Mutations in a minibinder against a 2'-5' RNA ligase family protein

The target was a 2'-5' RNA ligase family protein from Cyanophyceae.

Target sequence: MEKSPRLYFIALLPPAELQAEVTAIKQDFADRYGSSHALKSPPHVTLQAPFKWVEEDLDRLTEPLRQFARFHDPISIALSGFGAFPPRVIYIDVEKTPELLQVQAELALDLERRLGIVDDRARGRAFSPHMTVAFKDLKRQAFKAAWPEFRDLPFAAQFTVSELTLLLHRDRQWHIYTQFPLEGEENHNA

Starting binder sequence: MTFEEMVAKLKADEPSGRIYQVPGFASDEEYVVFLLALDPGGVPLLFELEFWAAENRPDLMDQV

A model of the two together, with the target as the first chain:
Amino acid sequence: MEKSPRLYFIALLPPAELQAEVTAIKQDFADRYGSSHALKSPPHVTLQAPFKWVEEDLDRLTEPLRQFARFHDPISIALSGFGAFPPRVIYIDVEKTPELLQVQAELALDLERRLGIVDDRARGRAFSPHMTVAFKDLKRQAFKAAWPEFRDLPFAAQFTVSELTLLLHRDRQWHIYTQFPLEGEENHNA
Amino acid sequence: MTFEEMVAKLKADEPSGRIYQVPGFASDEEYVVFLLALDPGGVPLLFELEFWAAENRPDLMDQV
Repeated sequence: MEKSPRLYFIALLPPAELQAEVTAIKQDFADRYGSSHALKSPPHVTLQAPFKWVEEDLDRLTEPLRQFARFHDPISIALSGFGAFPPRVIYIDVEKTPELLQVQAELALDLERRLGIVDDRARGRAFSPHMTVAFKDLKRQAFKAAWPEFRDLPFAAQFTVSELTLLLHRDRQWHIYTQFPLEGEENHNA
Repeated sequence: MTFEEMVAKLKADEPSGRIYQVPGFASDEEYVVFLLALDPGGVPLLFELEFWAAENRPDLMDQV
């Protein structure tokens, strides 16, 4: 069956209680600052930015991801305060732990080697984990009004992510397509 | 700036590593929609694209 390519990305999602808390922050931006675009996805930390994939080849994408997840432990994430990419993005800051940096680097190499998801330029970029709460439709004046409120606002959370999540862009929103358990298996640990 | 000029600017910058891996699109509009779907991550050209599209191609912004 021949279909147009679709967009996917790969992320870590917080547990349901924290998802509700962060979604409330996104809703607050919609209500007070007219910025609702961030509500088009669940709260997440991106490990692999959007890429195209042909739907008929989806098993070629999901099998390596399942195997990657099988051999990696659940991932500890720490959120600490807010950051910005002026003039339009406000996010919850994610601590750059060695564990998180290593998982992202290993995923990037695995995607390149197994799937040909290659961008030589991506290897030259520092990984900057973050959890976006407003972007795209946050107007410049709204950013100027909002950022001082959040810049010094405390936010702290810690959680362990037990799944790698593949998201699909459909109907102008990001949907969880599937999740792969992070099982921590070892090849020689039998 | 016209749509064609913006696309040319985006394509000229691809070798710099600012825009993530994207093999072939059926049209320049699909290419632009893909870039608009990205979190700009502090990348100036992606912010420029977002502001330009909001003013000149809001139909493409509506697709993301």

All structures and outcomes here were predicted by calculation, and none was measured.

Step 1 applied G17E+Y20K+F51Q+M61Q to the starting binder, the initial reference, and was strongly disfavored by the calculation. Binder F51, in helix 4, had rested against target P87, R88 and R140, while the other mutated residues made little or no contact. The variant could not be placed reliably on the target, so the cause remained unclear.

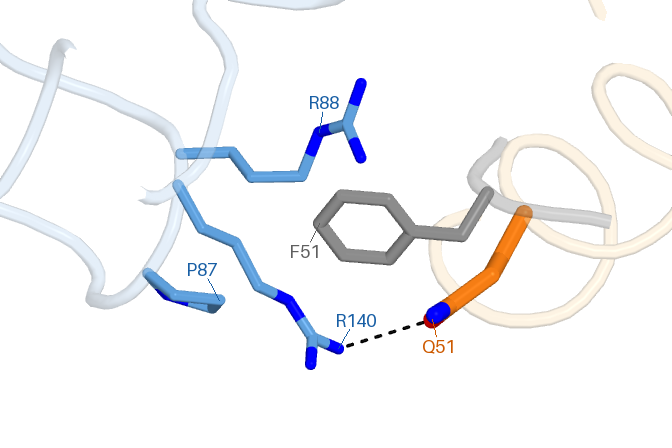
F51Q near target P87, R88 and R140, with the old side chain gray, the new one orange and target residues blue. Dashes in these pictures mark polar contacts in a single prediction; the text goes by what most predictions agree on, which may be fewer bonds.

Step 2, P23Q+A54E, was strongly favored and became the reference. In binder helix 2, proline had only grazed target K52, whereas glutamine hydrogen-bonded with it, possibly helped by the backbone NH that proline lacks. In helix 4, an alanine with no steady partner gave way to a glutamate that formed salt bridges with target R88 and K139. Either mutation could have supplied the gain.

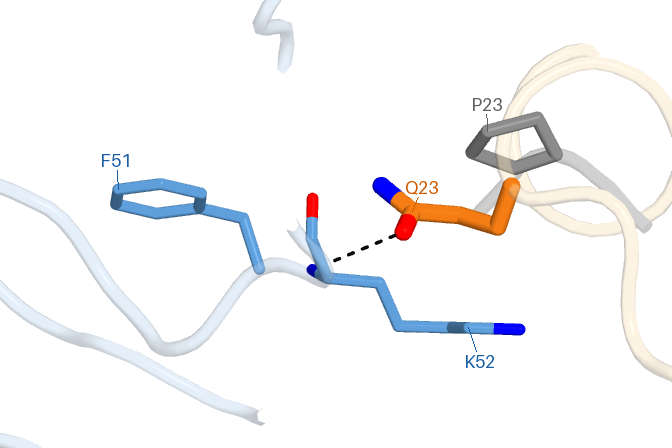
P23Q beside target F51 and K52.

In step 3, the calculation strongly disfavored D13L+R18K+L35F+E50I. Binder E50, in helix 4, had formed salt bridges with target R88 and K136. Isoleucine still lay against K136 but could not pair with either charge, and binder L38 lost its backbone hydrogen bond to that lysine. The other mutated sites hardly met the target, making the lost carboxylate the likeliest cause.

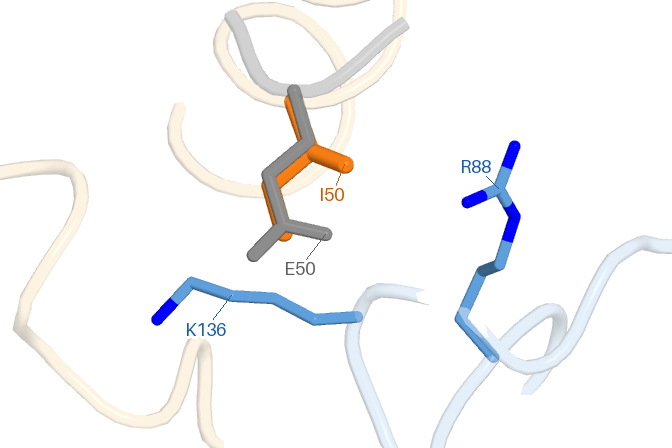
E50I with target R88 and K136.

Step 4, D13P+R18H+P44Y+E50L, was also strongly disfavored, and no dependable complex emerged. A hydrocarbon side chain again replaced binder E50, consistent with a need for acid there, although adding one proline and removing another might also have disturbed the fold.

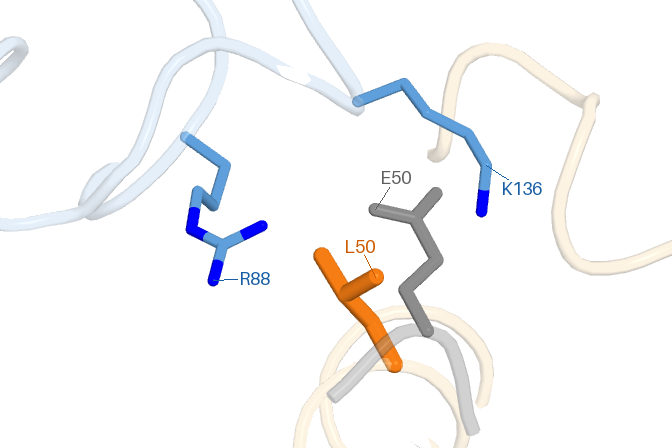
E50L with target R88 and K136.

Step 5 made F47T+E54R in helix 4 and was disfavored by a wide margin. The ring of binder F47 had lain along target F85, P86, P87, R88 and V89, but the small threonine only brushed P87. Binder R54 hydrogen-bonded to the backbone of target K136, yet gave up the glutamate's salt bridges and brought positive charge near target R88. Lost packing and repulsion probably both contributed.

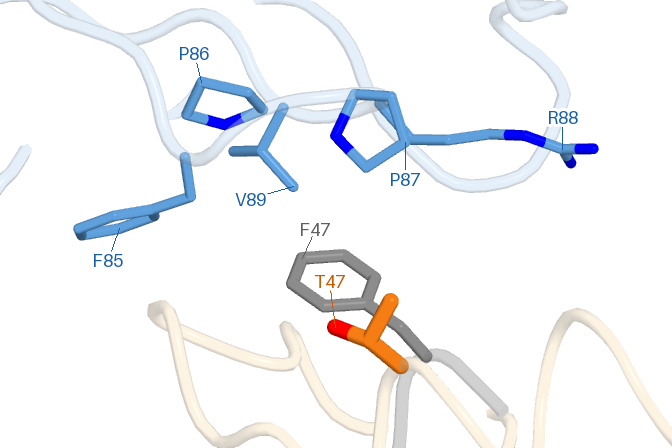
F47T against target F85, P86, P87, R88 and V89.

The calculation strongly disfavored step 6, F34M+L35E+L38W+G41Y, in helix 3 and the following loop. Binder F34 had packed against target L7 and P50, and binder L38 also against P50. Flexible methionine or bulky tryptophan may have fitted this nonpolar patch poorly, but the variant's placement was too uncertain to tell.

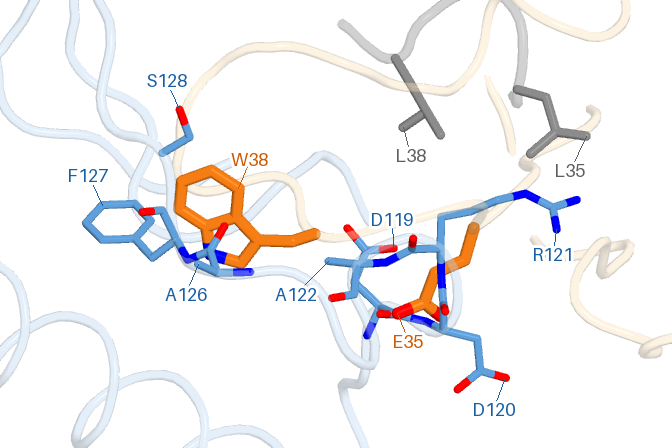
L38W+L35E laid onto the earlier design's pose, near target D119, D120, R121 and F127.

Step 7, D39L+V43D, was disfavored. In the loop before helix 4, binder D39 had hydrogen-bonded to target H130 and T132; leucine instead packed against target F9, T46 and P50. Binder position 43 exchanged contact with target R125 for a salt bridge to R123. The new contacts apparently did not repay the losses, which included the backbone bond from binder L38 to target K136.

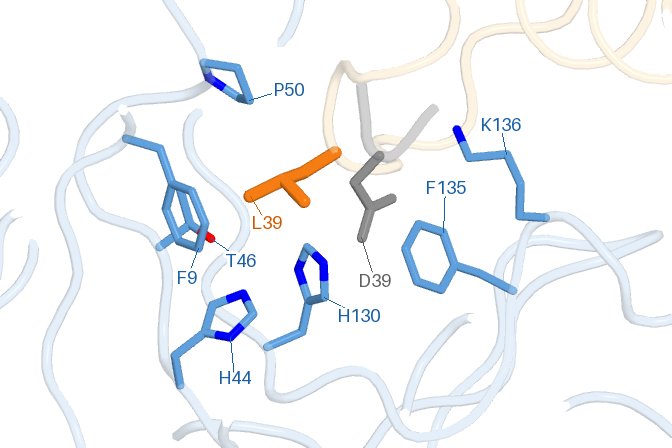
D39L among target F9, T46, P50, H130 and F135.

Step 8 introduced S16L+F51E, which the calculation favored, giving a new reference. In helix 2, binder L16 reached target R121, where serine had made no lasting contact. Binder E51 kept the packing against target R88 and R140 and added salt bridges to both, although binder E50 lost its bridge to R88. A ring was therefore dispensable at position 51. Glutamate plausibly suited these arginines because it offered a charge that both phenylalanine and the glutamine of step 1 lacked.

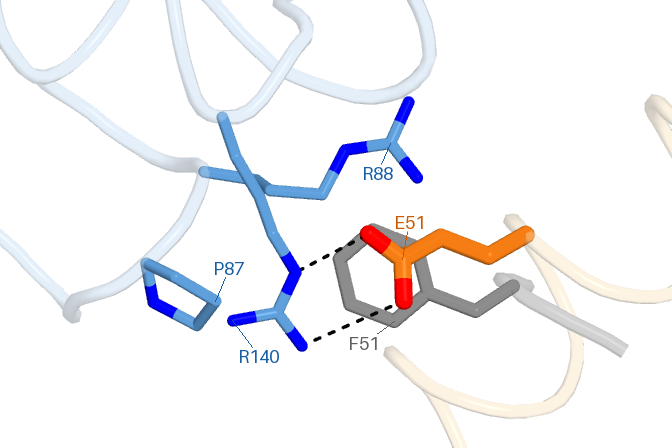
F51E with target P87, R88 and R140.

Step 9, P15E+V22N in helix 2, was neutral and left the reference in place. Binder E15 leaned on target R121 as proline had, and binder N22 gained a hydrogen bond to target D120. Binder E54 meanwhile lost its salt bridge to target K139, so gains and losses may have cancelled.

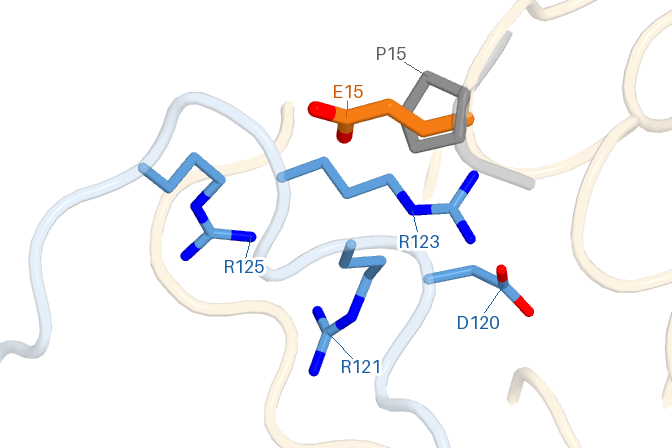
P15E near target D120, R121, R123 and R125.

In step 10, L16F+V22R+F25I+V43D was favored and carried forward as the reference. Binder V22 had scarcely reached target D120, whereas the longer arginine lay against V118 and D120 and formed a salt bridge with the latter. Binder D43 paired with target R121, against which binder F16 packed as leucine had. Binder I25, in a loop, gave up most of the contact with target K52. The new charge pairs offered a plausible explanation, though no mutation was isolated. The presence of V43D here also pointed to D39L as the likelier liability in step 7.

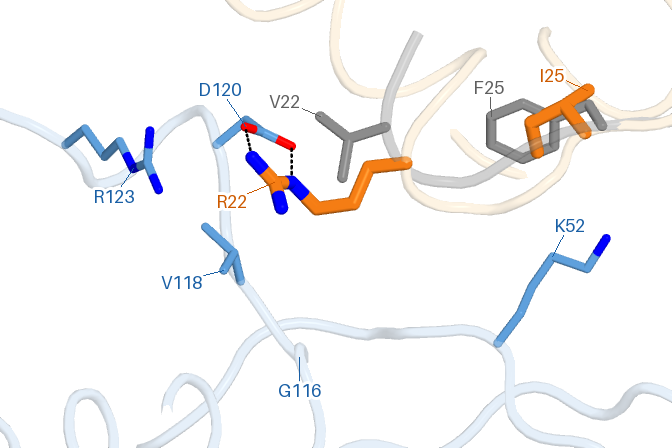
V22R+F25I with target K52, V118, D120 and R123.

Step 11, R18G+P40R, was heavily disfavored. Glycine removed the salt bridge from binder R18 to target D120 and may have loosened helix 2. Binder P40, in the loop, had packed against target F135 and made a backbone hydrogen bond to R121. Arginine traded these for a salt bridge to target D119, while sitting near the like charge of R121. Neighboring binder D39 lost its bond to target H130, suggesting a wider disturbance of the loop.

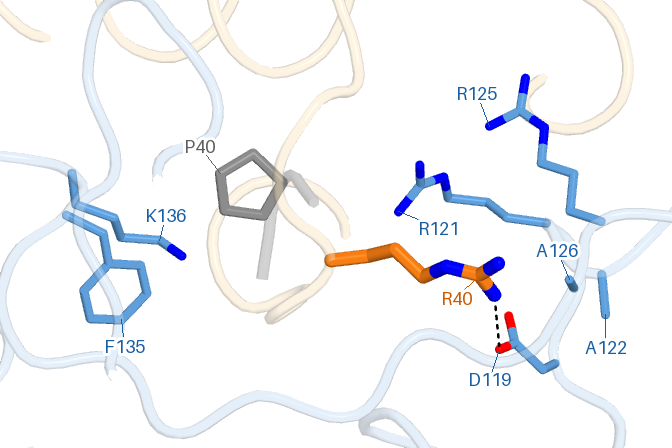
P40R among target D119, R121 and F135.

The calculation also strongly disfavored I19N+F34T in step 12. Binder I19, in helix 2, had rested on target D120 and R121, whereas asparagine made only glancing contacts. Threonine at binder position 34 retained target L7 and K52 but no longer covered P50 and F51. Backbone hydrogen bonds from binder Q23 and G24 to target K52 disappeared too. The nonpolar side chains had probably helped seat this part of the binder.

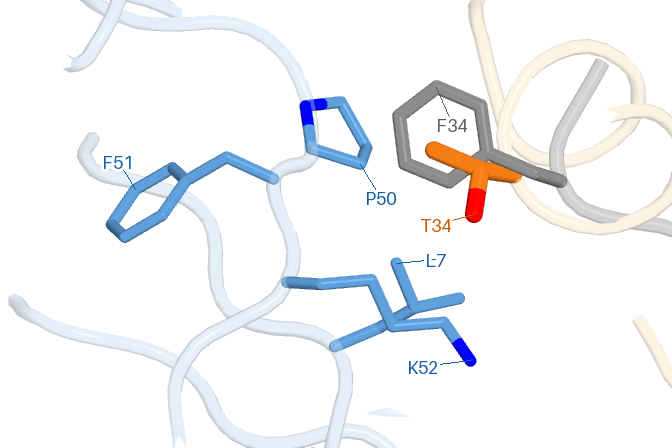
F34T with target L7, P50, F51 and K52.

Step 13, Q23D+Q63S, was disfavored. Binder Q23 had packed against target F51 and hydrogen-bonded with K52, and the shorter aspartate held neither. Binder position 63, in helix 5, only skimmed target H169 and R172 before and after, so Q23D was the more probable cause.

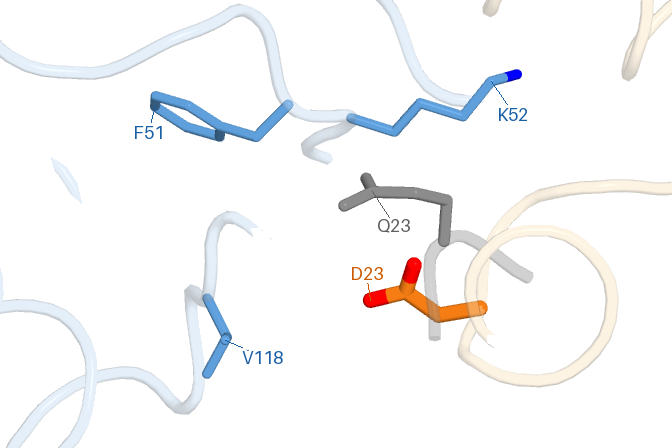
Q23D near target F51, K52 and V118.

The calculation was largely indifferent to step 14, Q21E+V64L, and the reference stood. Binder position 21, in helix 2, had no steady partner with either side chain. At the binder's C terminus, valine's packing against target H37 gave way to a backbone hydrogen bond to target K40, apparently an even trade.

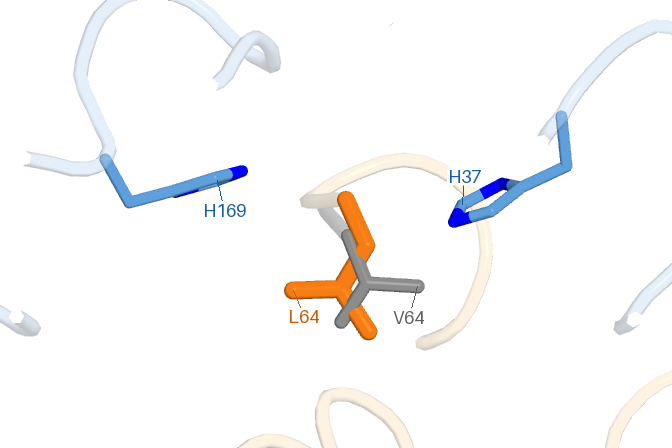
V64L near target H37 and H169.

Step 15, G41Y+V64L, was neither favored nor disfavored and was not kept. Binder L64 behaved as before. In the loop, binder Y41 packed against target F85, R125, S128 and H130, a surface glycine had hardly reached, and the contacts did not explain why this brought no gain. Its tolerance suggested that G41Y alone had not caused the result of step 6.

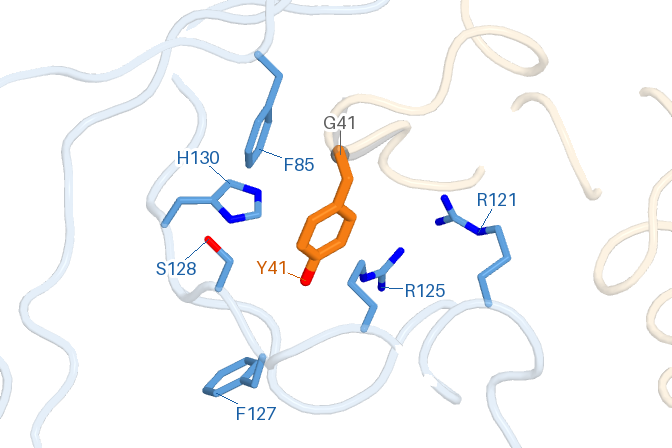
G41Y against target F85, R125, S128 and H130.

The highest-ranked variant was the reference from step 10. It differed from the start by S16F+V22R+P23Q+F25I+V43D+F51E+A54E, was strongly favored over it, and had a confidently predicted interface.

Final binder sequence: MTFEEMVAKLKADEPFGRIYQRQGIASDEEYVVFLLALDPGGDPLLFELEEWAEENRPDLMDQV

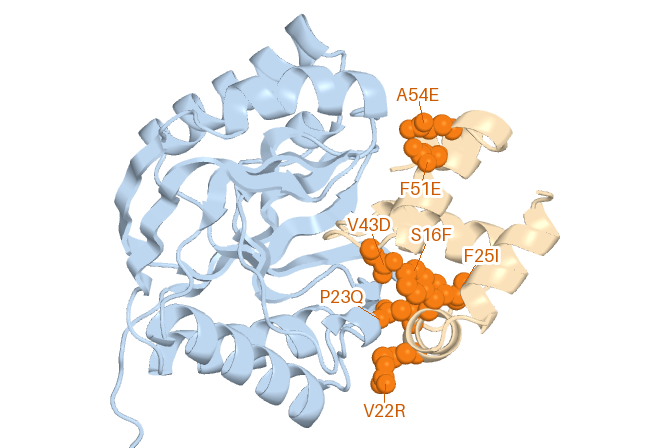
The whole final complex, with the target pale blue, the binder pale orange and side chains that differ from the start as orange spheres.

The predictions favored a binder that matched the target's local charges, although mutations always came in groups and individual roles remained inferences. Helix 4 was best served by glutamates at 50, 51 and 54, facing target R88, K136 and R140. Helix 2 called for arginines at 18 and 22 toward target D120, a nonpolar residue at 19, and glutamine at 23 beside target F51 and K52. Aromatic rings at binder 34 and 47 covered the target patches around P50 and from F85 to V89. In the binder loop, D39, P40 and D43 suited target H130, F135 and R121, respectively.

The calculation disfavored variants that placed hydrocarbon at binder 39 or 50, positive charge at 40 or 54, glycine at 18, or short polar side chains at 19, 23, 34 or 47. The changes tried at 15, 21 and 64, and the added bulk at 41, brought no predicted advantage.